The target is a DinB-like domain-containing protein from Acidobacteriota.

Target sequence: MKKILTQFGACALAVALVAPWAQAQTAKFQSAFGEDAGTLSKKFTGLARVMAGKYDWKPGQGVRSVSDVFNFIVTENGMLAGVLSGTPNTGGQRAPITDPGKLQEALKTSYASLQKAITTLSDSDLQTHVKLFGEDMTKQDAVMLILEDQHEHLGQSIAYARTNGVVPPWSK

Starting binder sequence: GISEILLRSLIRQLRYAEAAKEIGERLYKLAKKAGASEEYLARIKRRAAKNQSLFTPEEKEERTAFLYKVLAVFEAQ

Predicted complex (target, then binder):
């Protein structure tokens, strides 16, 4: 009788000790796309720094200005993080950030929240369904859709910088 | 499988990818497996055939790397 109970107790302790390691080692999607979000954080934050003084510039009517793109990225990060955590965030209706230091901090902070939301997803979470832009999709697809949109806007922001004679800080 | 909204977005991104032919062929196979319409399948072929010179090599490389990550997710299923 006592040998069986001791054996079950040892198994429970082993499970508790392995769980954090197993989660970190098996999260291929979560680490890859969390890393992608981190790269976007560095690039958008760097562009927000070097484009200070150009924030109101836009190439024409009907498009976002330099800082409007950065503010939209902050909003998208909050929206996706909320969708992933199950606490819907409408992206918040807030005044646009115009101060370069505050905008850089908002980009860093919103990407850090998004990275945490992505990297803490379990594998079963990836297949759960959410609503994004009125469309039903898995959380996995929501992450890929939003980060794809942000790579498109990164290309836009690079073109804005180059048009203004500004070299992106990671480029030559 | 791949959702329709994500598929539309990836088709748009083919215009910017450095390896658009290879990525387009892989995306075509995934879209066909997911039951995408003949219109979307034709759109993939058209977009993969376009030569894009509008963007710098750096911009194209960055998008190509992301598209490979997305394809790998669905191809592992």
């Amino acid at each position: 009788m006592k040998k069986i109970l001791t054996q079950f107790g040892a198994c429970a302790l082993a499970v508790a000790l392995v769980a954090p390691w197993a989660q970190a080692q098996t999260a291929k999607f979560q680490s890859a796309f969390g890393e992608d979000a981190g790269t976007l954080s560095k690039k958008f934050t760097g562009l927000a720094r070097v484009m200070a003084g150009k924030y109101d510039w836009k190439p024409g009517q009907g498009v976002r200005s330099v800082s409007d793109v950065f503010n939209f990225i902050v909003t998208e990060n909050g929206m996706l993080a909320g969708v992933l955590s199950g606490t819907p965030n409408t992206g918040g209706q807030r005044a646009p950030i115009t101060d370069p230091g505050k905008l850089q901090e908002a980009l860093k902070t919103s990407y850090a929240s998004l990275q945490k939301a992505i990297t803490t997803l379990s594998d079963s979470d990836l297949q759960t369904h959410v609503k994004l832009f009125g469309e039903d999709m898995t959380k996995q697809d929501a992450v890929m859709l939003i980060l794809e949109d942000q790579h498109e806007h990164l290309g836009q922001s690079i073109a804005y910088a180059r048009t203004n004679g500004v070299v992106p800080p990671w480029s030559k | 499988g791949i959702s329709e909204i994500l598929l539309r977005s990836l088709i748009r991104q083919l215009r910017y990818a450095e390896a658009a032919k290879e990525i387009g062929e892989r995306l075509y196979k995934l879209a066909k497996k997911a039951g995408a319409s003949e219109e979307y399948l034709a759109r993939i072929k058209r977009r993969a055939a376009k030569n894009q010179s509008l963007f710098t090599p750096e911009e194209k490389e960055e998008r190509t790397a992301f598209l490979y990550k997305v394809l790998a997710v669905f191809e592992a299923q």

All structures and effects on binding described here are computed predictions, not measurements.

## Variant 1: position 6

Substituting L to Y at position 6 of the binder gives a variant that is predicted to bind worse than the starting design, which remains the baseline. L6, in the binder's first helix, rests against target D141, M144 and L145. The variant cannot be placed reliably on the target, so its contacts are unknown, but a rigid aromatic ring may be too bulky here.

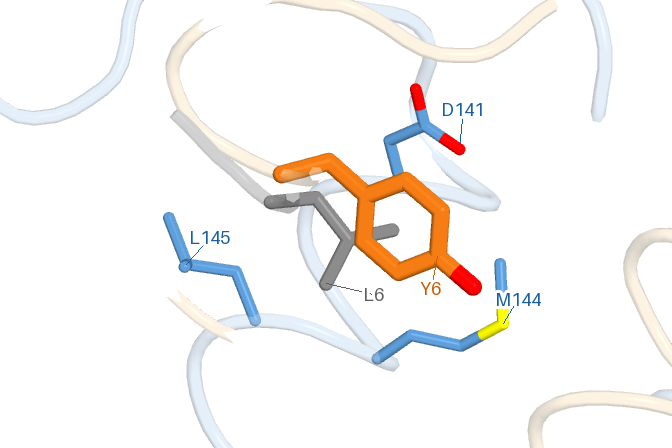
L to Y at position 6, overlaid on the baseline pose near target D141, M144 and L145, with the old side chain gray, the new one orange and target residues blue. These views use one predicted model apiece and draw its polar contacts as dashes; a bond that most other predictions lack is treated as absent in the text.

## Variant 2: position 59

With E to Y at position 59, predicted affinity is essentially unchanged, and the baseline stands. In the binder's fourth helix, E59 touches target I158, whereas Y59 hydrogen-bonds to target H151 and lies against H151 and L154. The binder also shifts, rearranging the first helix's contacts and costing binder S3 its backbone hydrogen bond to target D141. Gains and losses may simply cancel.

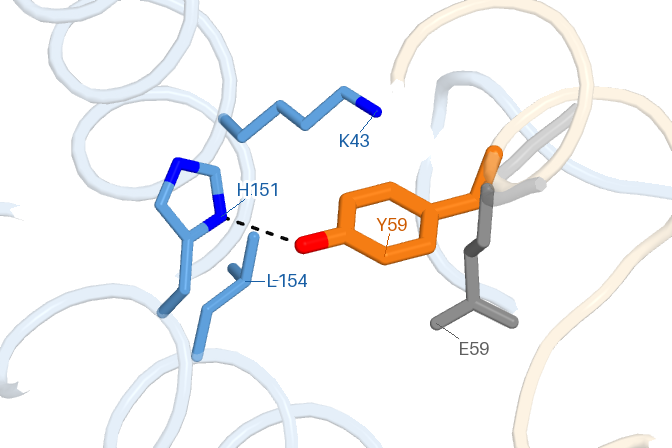
E to Y at position 59, with the old binder overlaid on the new pose, near target K43, H151 and L154.

## Variant 3: position 62

The substitution E to Q at position 62 is neither favored nor disfavored by the calculation, and is not kept. Binder E62 hydrogen-bonds to target H151 and contacts H151 and L154. Neutral Q62 only grazes these residues, K43 and I158, which suggests that the glutamate's contacts contribute little in this pose.

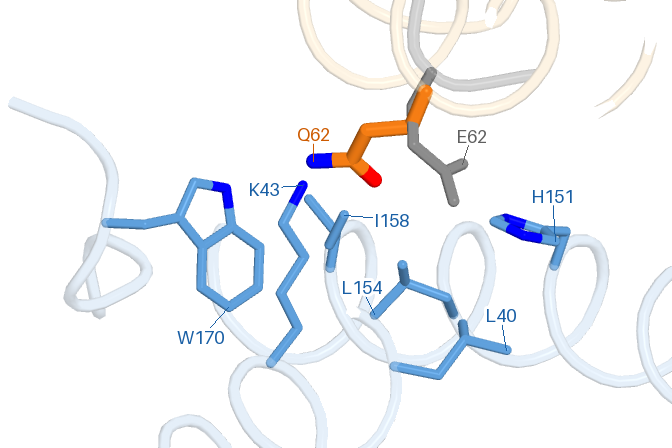
E to Q at position 62, near target K43, H151, L154 and I158.

## Variant 4: positions 5 and 13

Combining I to E at position 5 with Q to Y at position 13 is predicted to weaken binding, so neither is kept. Binder I5 sits against target E135, M137 and L145, while Q13 hydrogen-bonds to target E148. No dependable pose emerges for the variant. A carboxylate could be unwelcome in the partly greasy, partly acidic surroundings of position 5, and tyrosine could crowd E148, but the two effects cannot be separated.

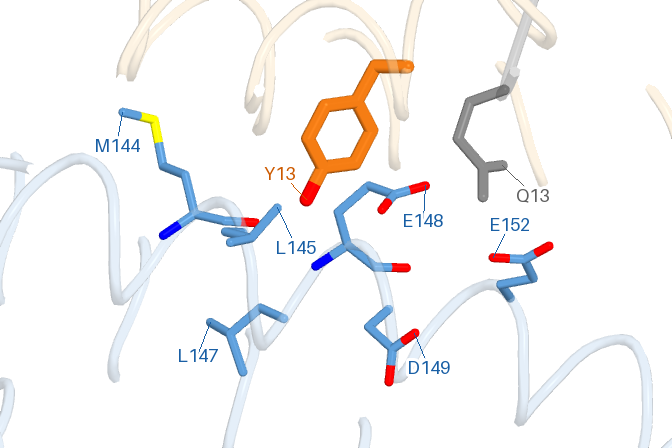
Q to Y at position 13, overlaid on the baseline pose near target M144, L145 and E148.

## Variant 5: positions 6 and 73

A variant carrying L to M at position 6 and V to E at position 73 outperforms the baseline in silico by a wide margin, and replaces it. The binder settles into a shifted pose. M6 contacts target Q140 and M144, where L6 met D141, M144 and L145. V73 touched target F29, F33, Q140 and M144, while E73 lies along K28 and F29. Binder R15 also gains a salt bridge to target E152 as R12 loses one.

Flexible methionine may fit its site more easily, and glutamate may suit the loop around K28, but this pair alone cannot show which matters more.

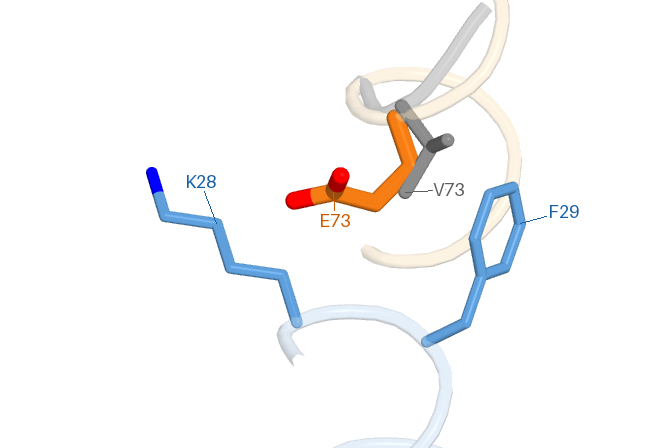
V to E at position 73, with the old binder overlaid on the new pose, near target K28 and F29.

## Variant 6: positions 34 and 59

When A to V at position 34 accompanies E to Y at position 59, predicted affinity falls sharply, and both are dropped. Position 34, in the binder's second helix, makes no lasting target contact with either residue. E59 hydrogen-bonds to target W170 in this baseline, and Y59 trades that for hydrogen bonds to H151 and contact with L154. Tyrosine made little difference in variant 2, so either E59 matters more in the shifted pose or valine disturbs the binder's own packing.

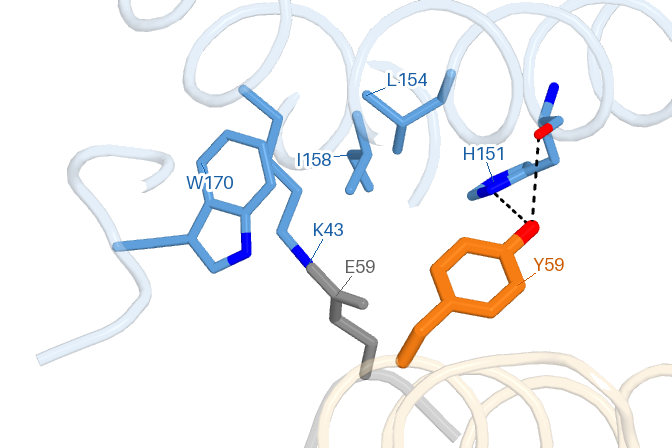
E to Y at position 59, near target K43, H151, L154 and W170.

## Variant 7: position 56

Changing T to E at position 56 is predicted to strengthen binding, and the variant becomes the baseline. T56, in the loop before the binder's fourth helix, only brushes target S171. The longer, negatively charged E56 reaches target R162 and forms a salt bridge, a likely source of the gain. Its neighbors engage too: binder F55 meets target H151, and E59 pairs with target K43 and touches I158.

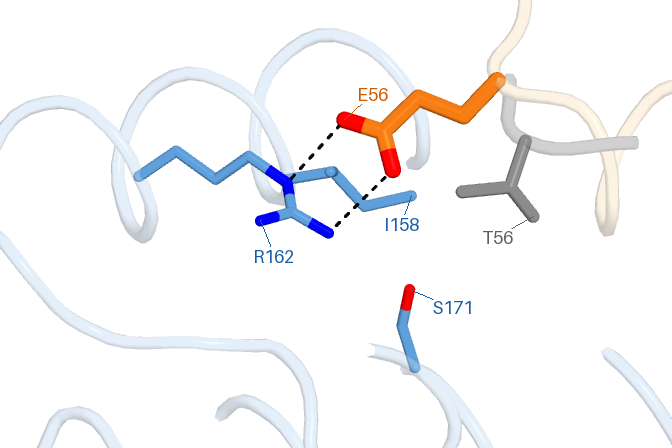
T to E at position 56, near target I158, R162 and S171.

## Variant 8: position 63

The calculation strongly disfavors R to I at position 63, leaving the baseline as it is. Binder R63 forms a salt bridge with target D36 and both hydrogen-bonds to and leans against H151. Isoleucine is short, branched and nonpolar, so it can supply neither polar interaction. That may be why the variant has no trustworthy pose.

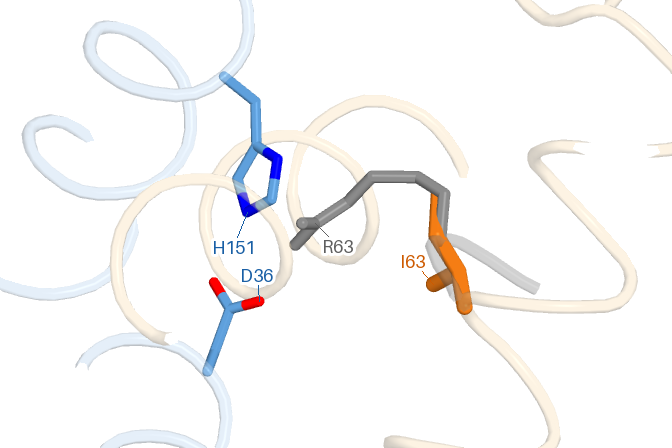
R to I at position 63, overlaid on the baseline pose near target D36 and H151.

## Variant 9: position 60

With K to Q at position 60, the binder is predicted to bind better, and the substitution is carried forward. Neither residue, in the fourth helix, touches the target consistently. The one new contact is elsewhere, between binder Y16 and target E152, so the contacts offer no clear explanation.

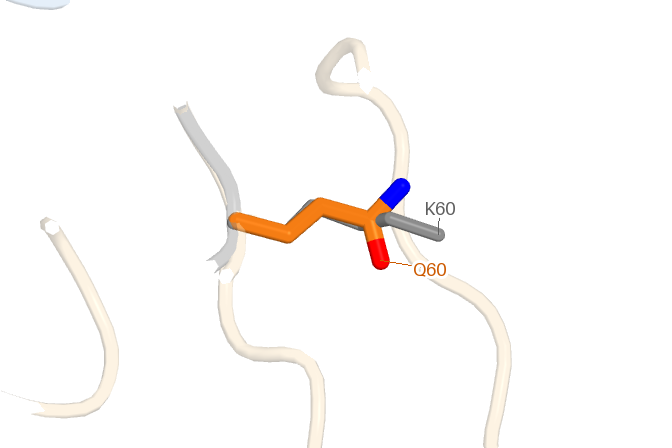
K to Q at position 60, with no target residue close enough to be drawn.

## Variant 10: position 16

Predicted affinity rises with Y to N at position 16, and this variant becomes the baseline. Binder Y16 hydrogen-bonds to and rests against target E152, whereas the smaller N16 makes no steady contact. Binder R15 loses its salt bridge to E152 as well, while E56 gains contact with target I158. E152 thus appears dispensable as a partner. Removing the ring may let the binder seat better near I158, though the contacts do not establish this.

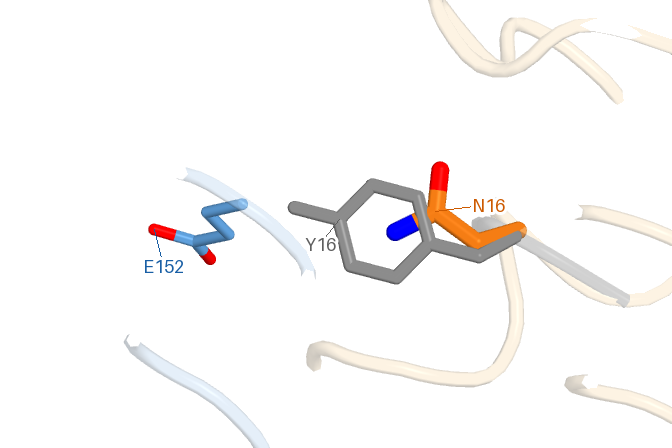
Y to N at position 16, near target E152.

## Variant 11: position 56

The substitution E to K at position 56 underperforms heavily in silico and is discarded. Where E56 forms a salt bridge with target R162, K56 places a positive charge beside that arginine. Binder E58 and E59 also lose their salt bridges to target K43, and F55 leaves H151. Threonine, glutamate and lysine together suggest that charge governs this position, with negative preferred.

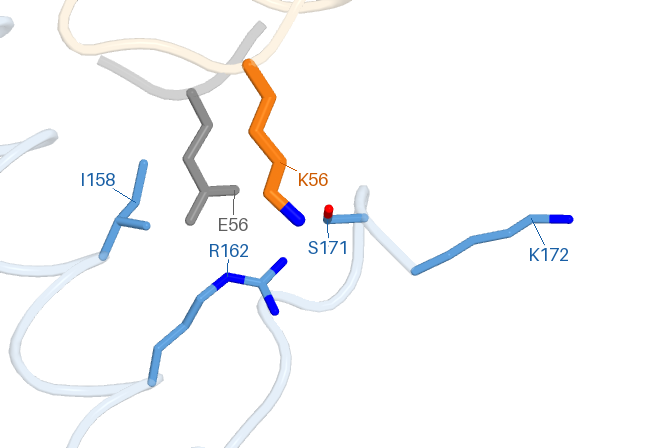
E to K at position 56, near target I158, R162, S171 and K172.

## Variant 12: position 63

Substituting R to L at position 63 is predicted to weaken binding greatly, so the baseline keeps R63. Leucine still touches target H151, but the hydrogen bond to it and the salt bridge to D36 are gone. Considered alongside isoleucine, this suggests that nonpolar contact cannot replace arginine's charged, hydrogen-bonding tip.

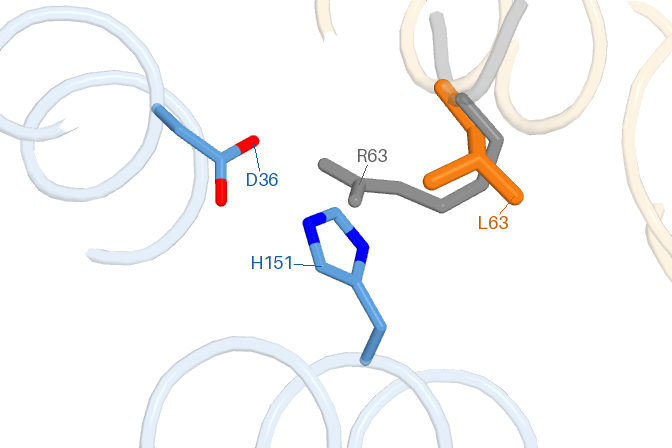
R to L at position 63, near target D36 and H151.

## Variant 13: position 13

With Q to W at position 13, the variant is predicted to bind much worse and is not kept. Binder Q13 lies against target E148, and W13 retains that contact while also reaching F33. However, binder F66 and V70 both lose contact with target M144, and E58 loses its salt bridge to K43. The large ring probably displaces the fourth helix, a reminder that an added contact can cost others. Crowding would also fit the tyrosine in variant 4, although that was not tried alone.

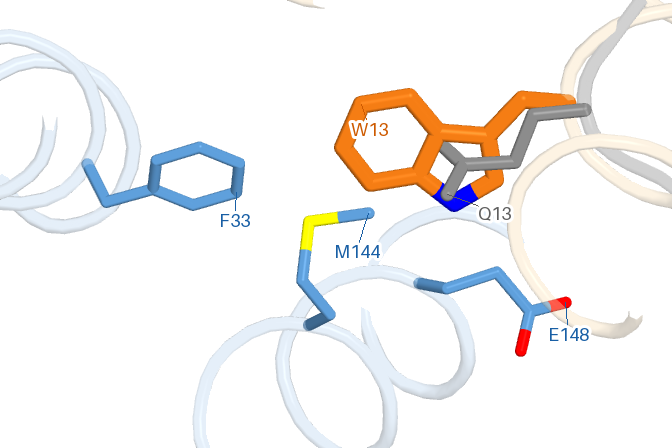
Q to W at position 13, near target F33, M144 and E148.

## Variant 14: position 6

The reversion M to L at position 6 is strongly disfavored by the calculation, so M6 stays. Both residues touch target Q140 and M144, and the differences lie elsewhere: binder I5 loses contact with target M137, and E73 loses its hydrogen bond to the K28 backbone. This isolates one substitution from variant 5 and shows that methionine matters in the current baseline. Its unbranched, flexible chain may fit where leucine and tyrosine sit less comfortably.

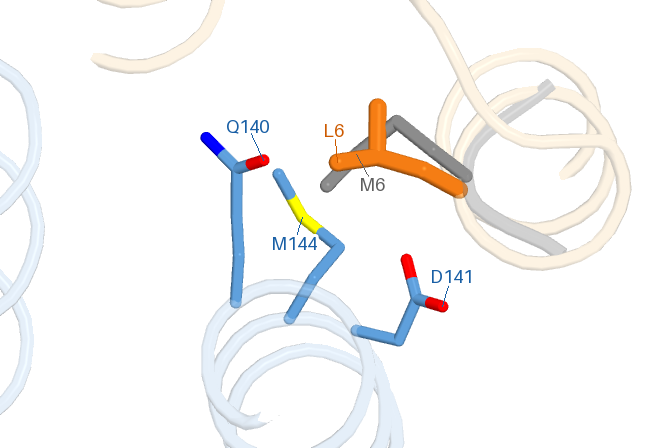
M to L at position 6, near target Q140, D141 and M144.

## Variant 15: positions 63 and 73

Pairing R to L at position 63 with E to A at position 73 makes predicted affinity fall steeply, and neither is kept. The variant's placement on the target is uncertain. Besides losing the polar contacts of R63, it removes binder E73, which hydrogen-bonds to the backbone of target A27 and K28 and touches F29. Alanine cannot make those side-chain bonds, but leucine at position 63 is already very costly alone, so the share due to position 73 is unknown.

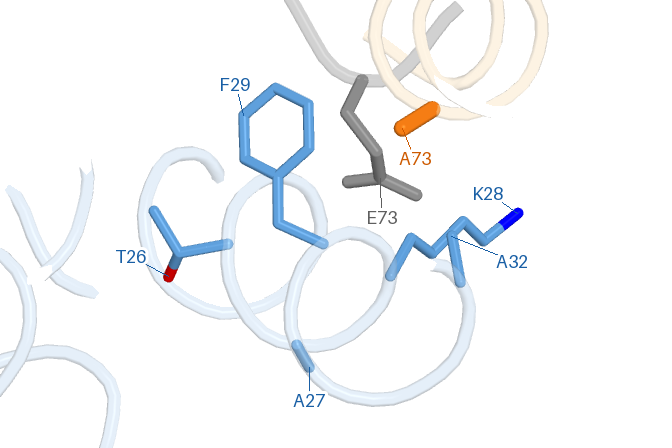
E to A at position 73, near target A27, K28 and F29.

## What the target wants

The best design is variant 10, which carries M6, N16, E56, Q60 and E73. It is predicted to bind far better than the starting design, with a confidently modelled interface.

Final binder sequence: GISEIMLRSLIRQLRNAEAAKEIGERLYKLAKKAGASEEYLARIKRRAAKNQSLFEPEEQEERTAFLYKVLAEFEAQ

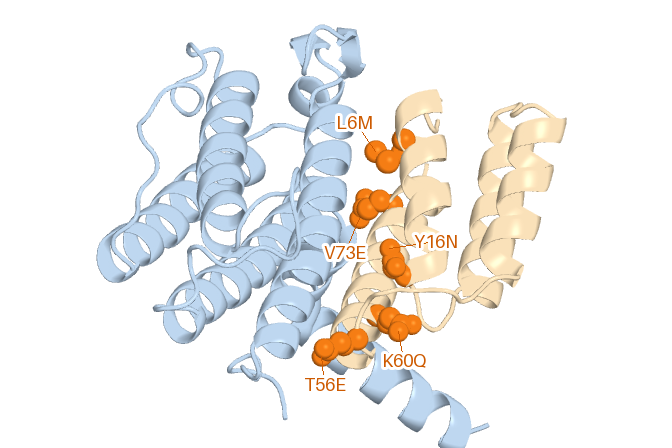
The final complex, with the target pale blue, the binder pale orange and side chains that differ from the start as orange spheres.

The predictions favor a nonpolar center around target M144, covered by binder M6, F66 and V70, with I5 against target M137 and L145 and F74 against F29. Of these, position 6 has the clearest evidence, preferring flexible methionine.

Around that center, they favor complementary polar groups. The best-supported are arginine at binder position 63, for target D36 and H151, and glutamate at 56, for target R162. Binder E58, E59 and E62 pair with target K43, while S9, R12 and Q13 surround target E148. E73 binds the target backbone at A27 and K28, though its separate contribution is untested. Asparagine at 16 and glutamine at 60 are favored without steady target contact.

The substitutions to avoid, on these predictions, are leucine or tyrosine at binder position 6, a bulky ring at 13, a positive charge at 56 and a nonpolar side chain at 63.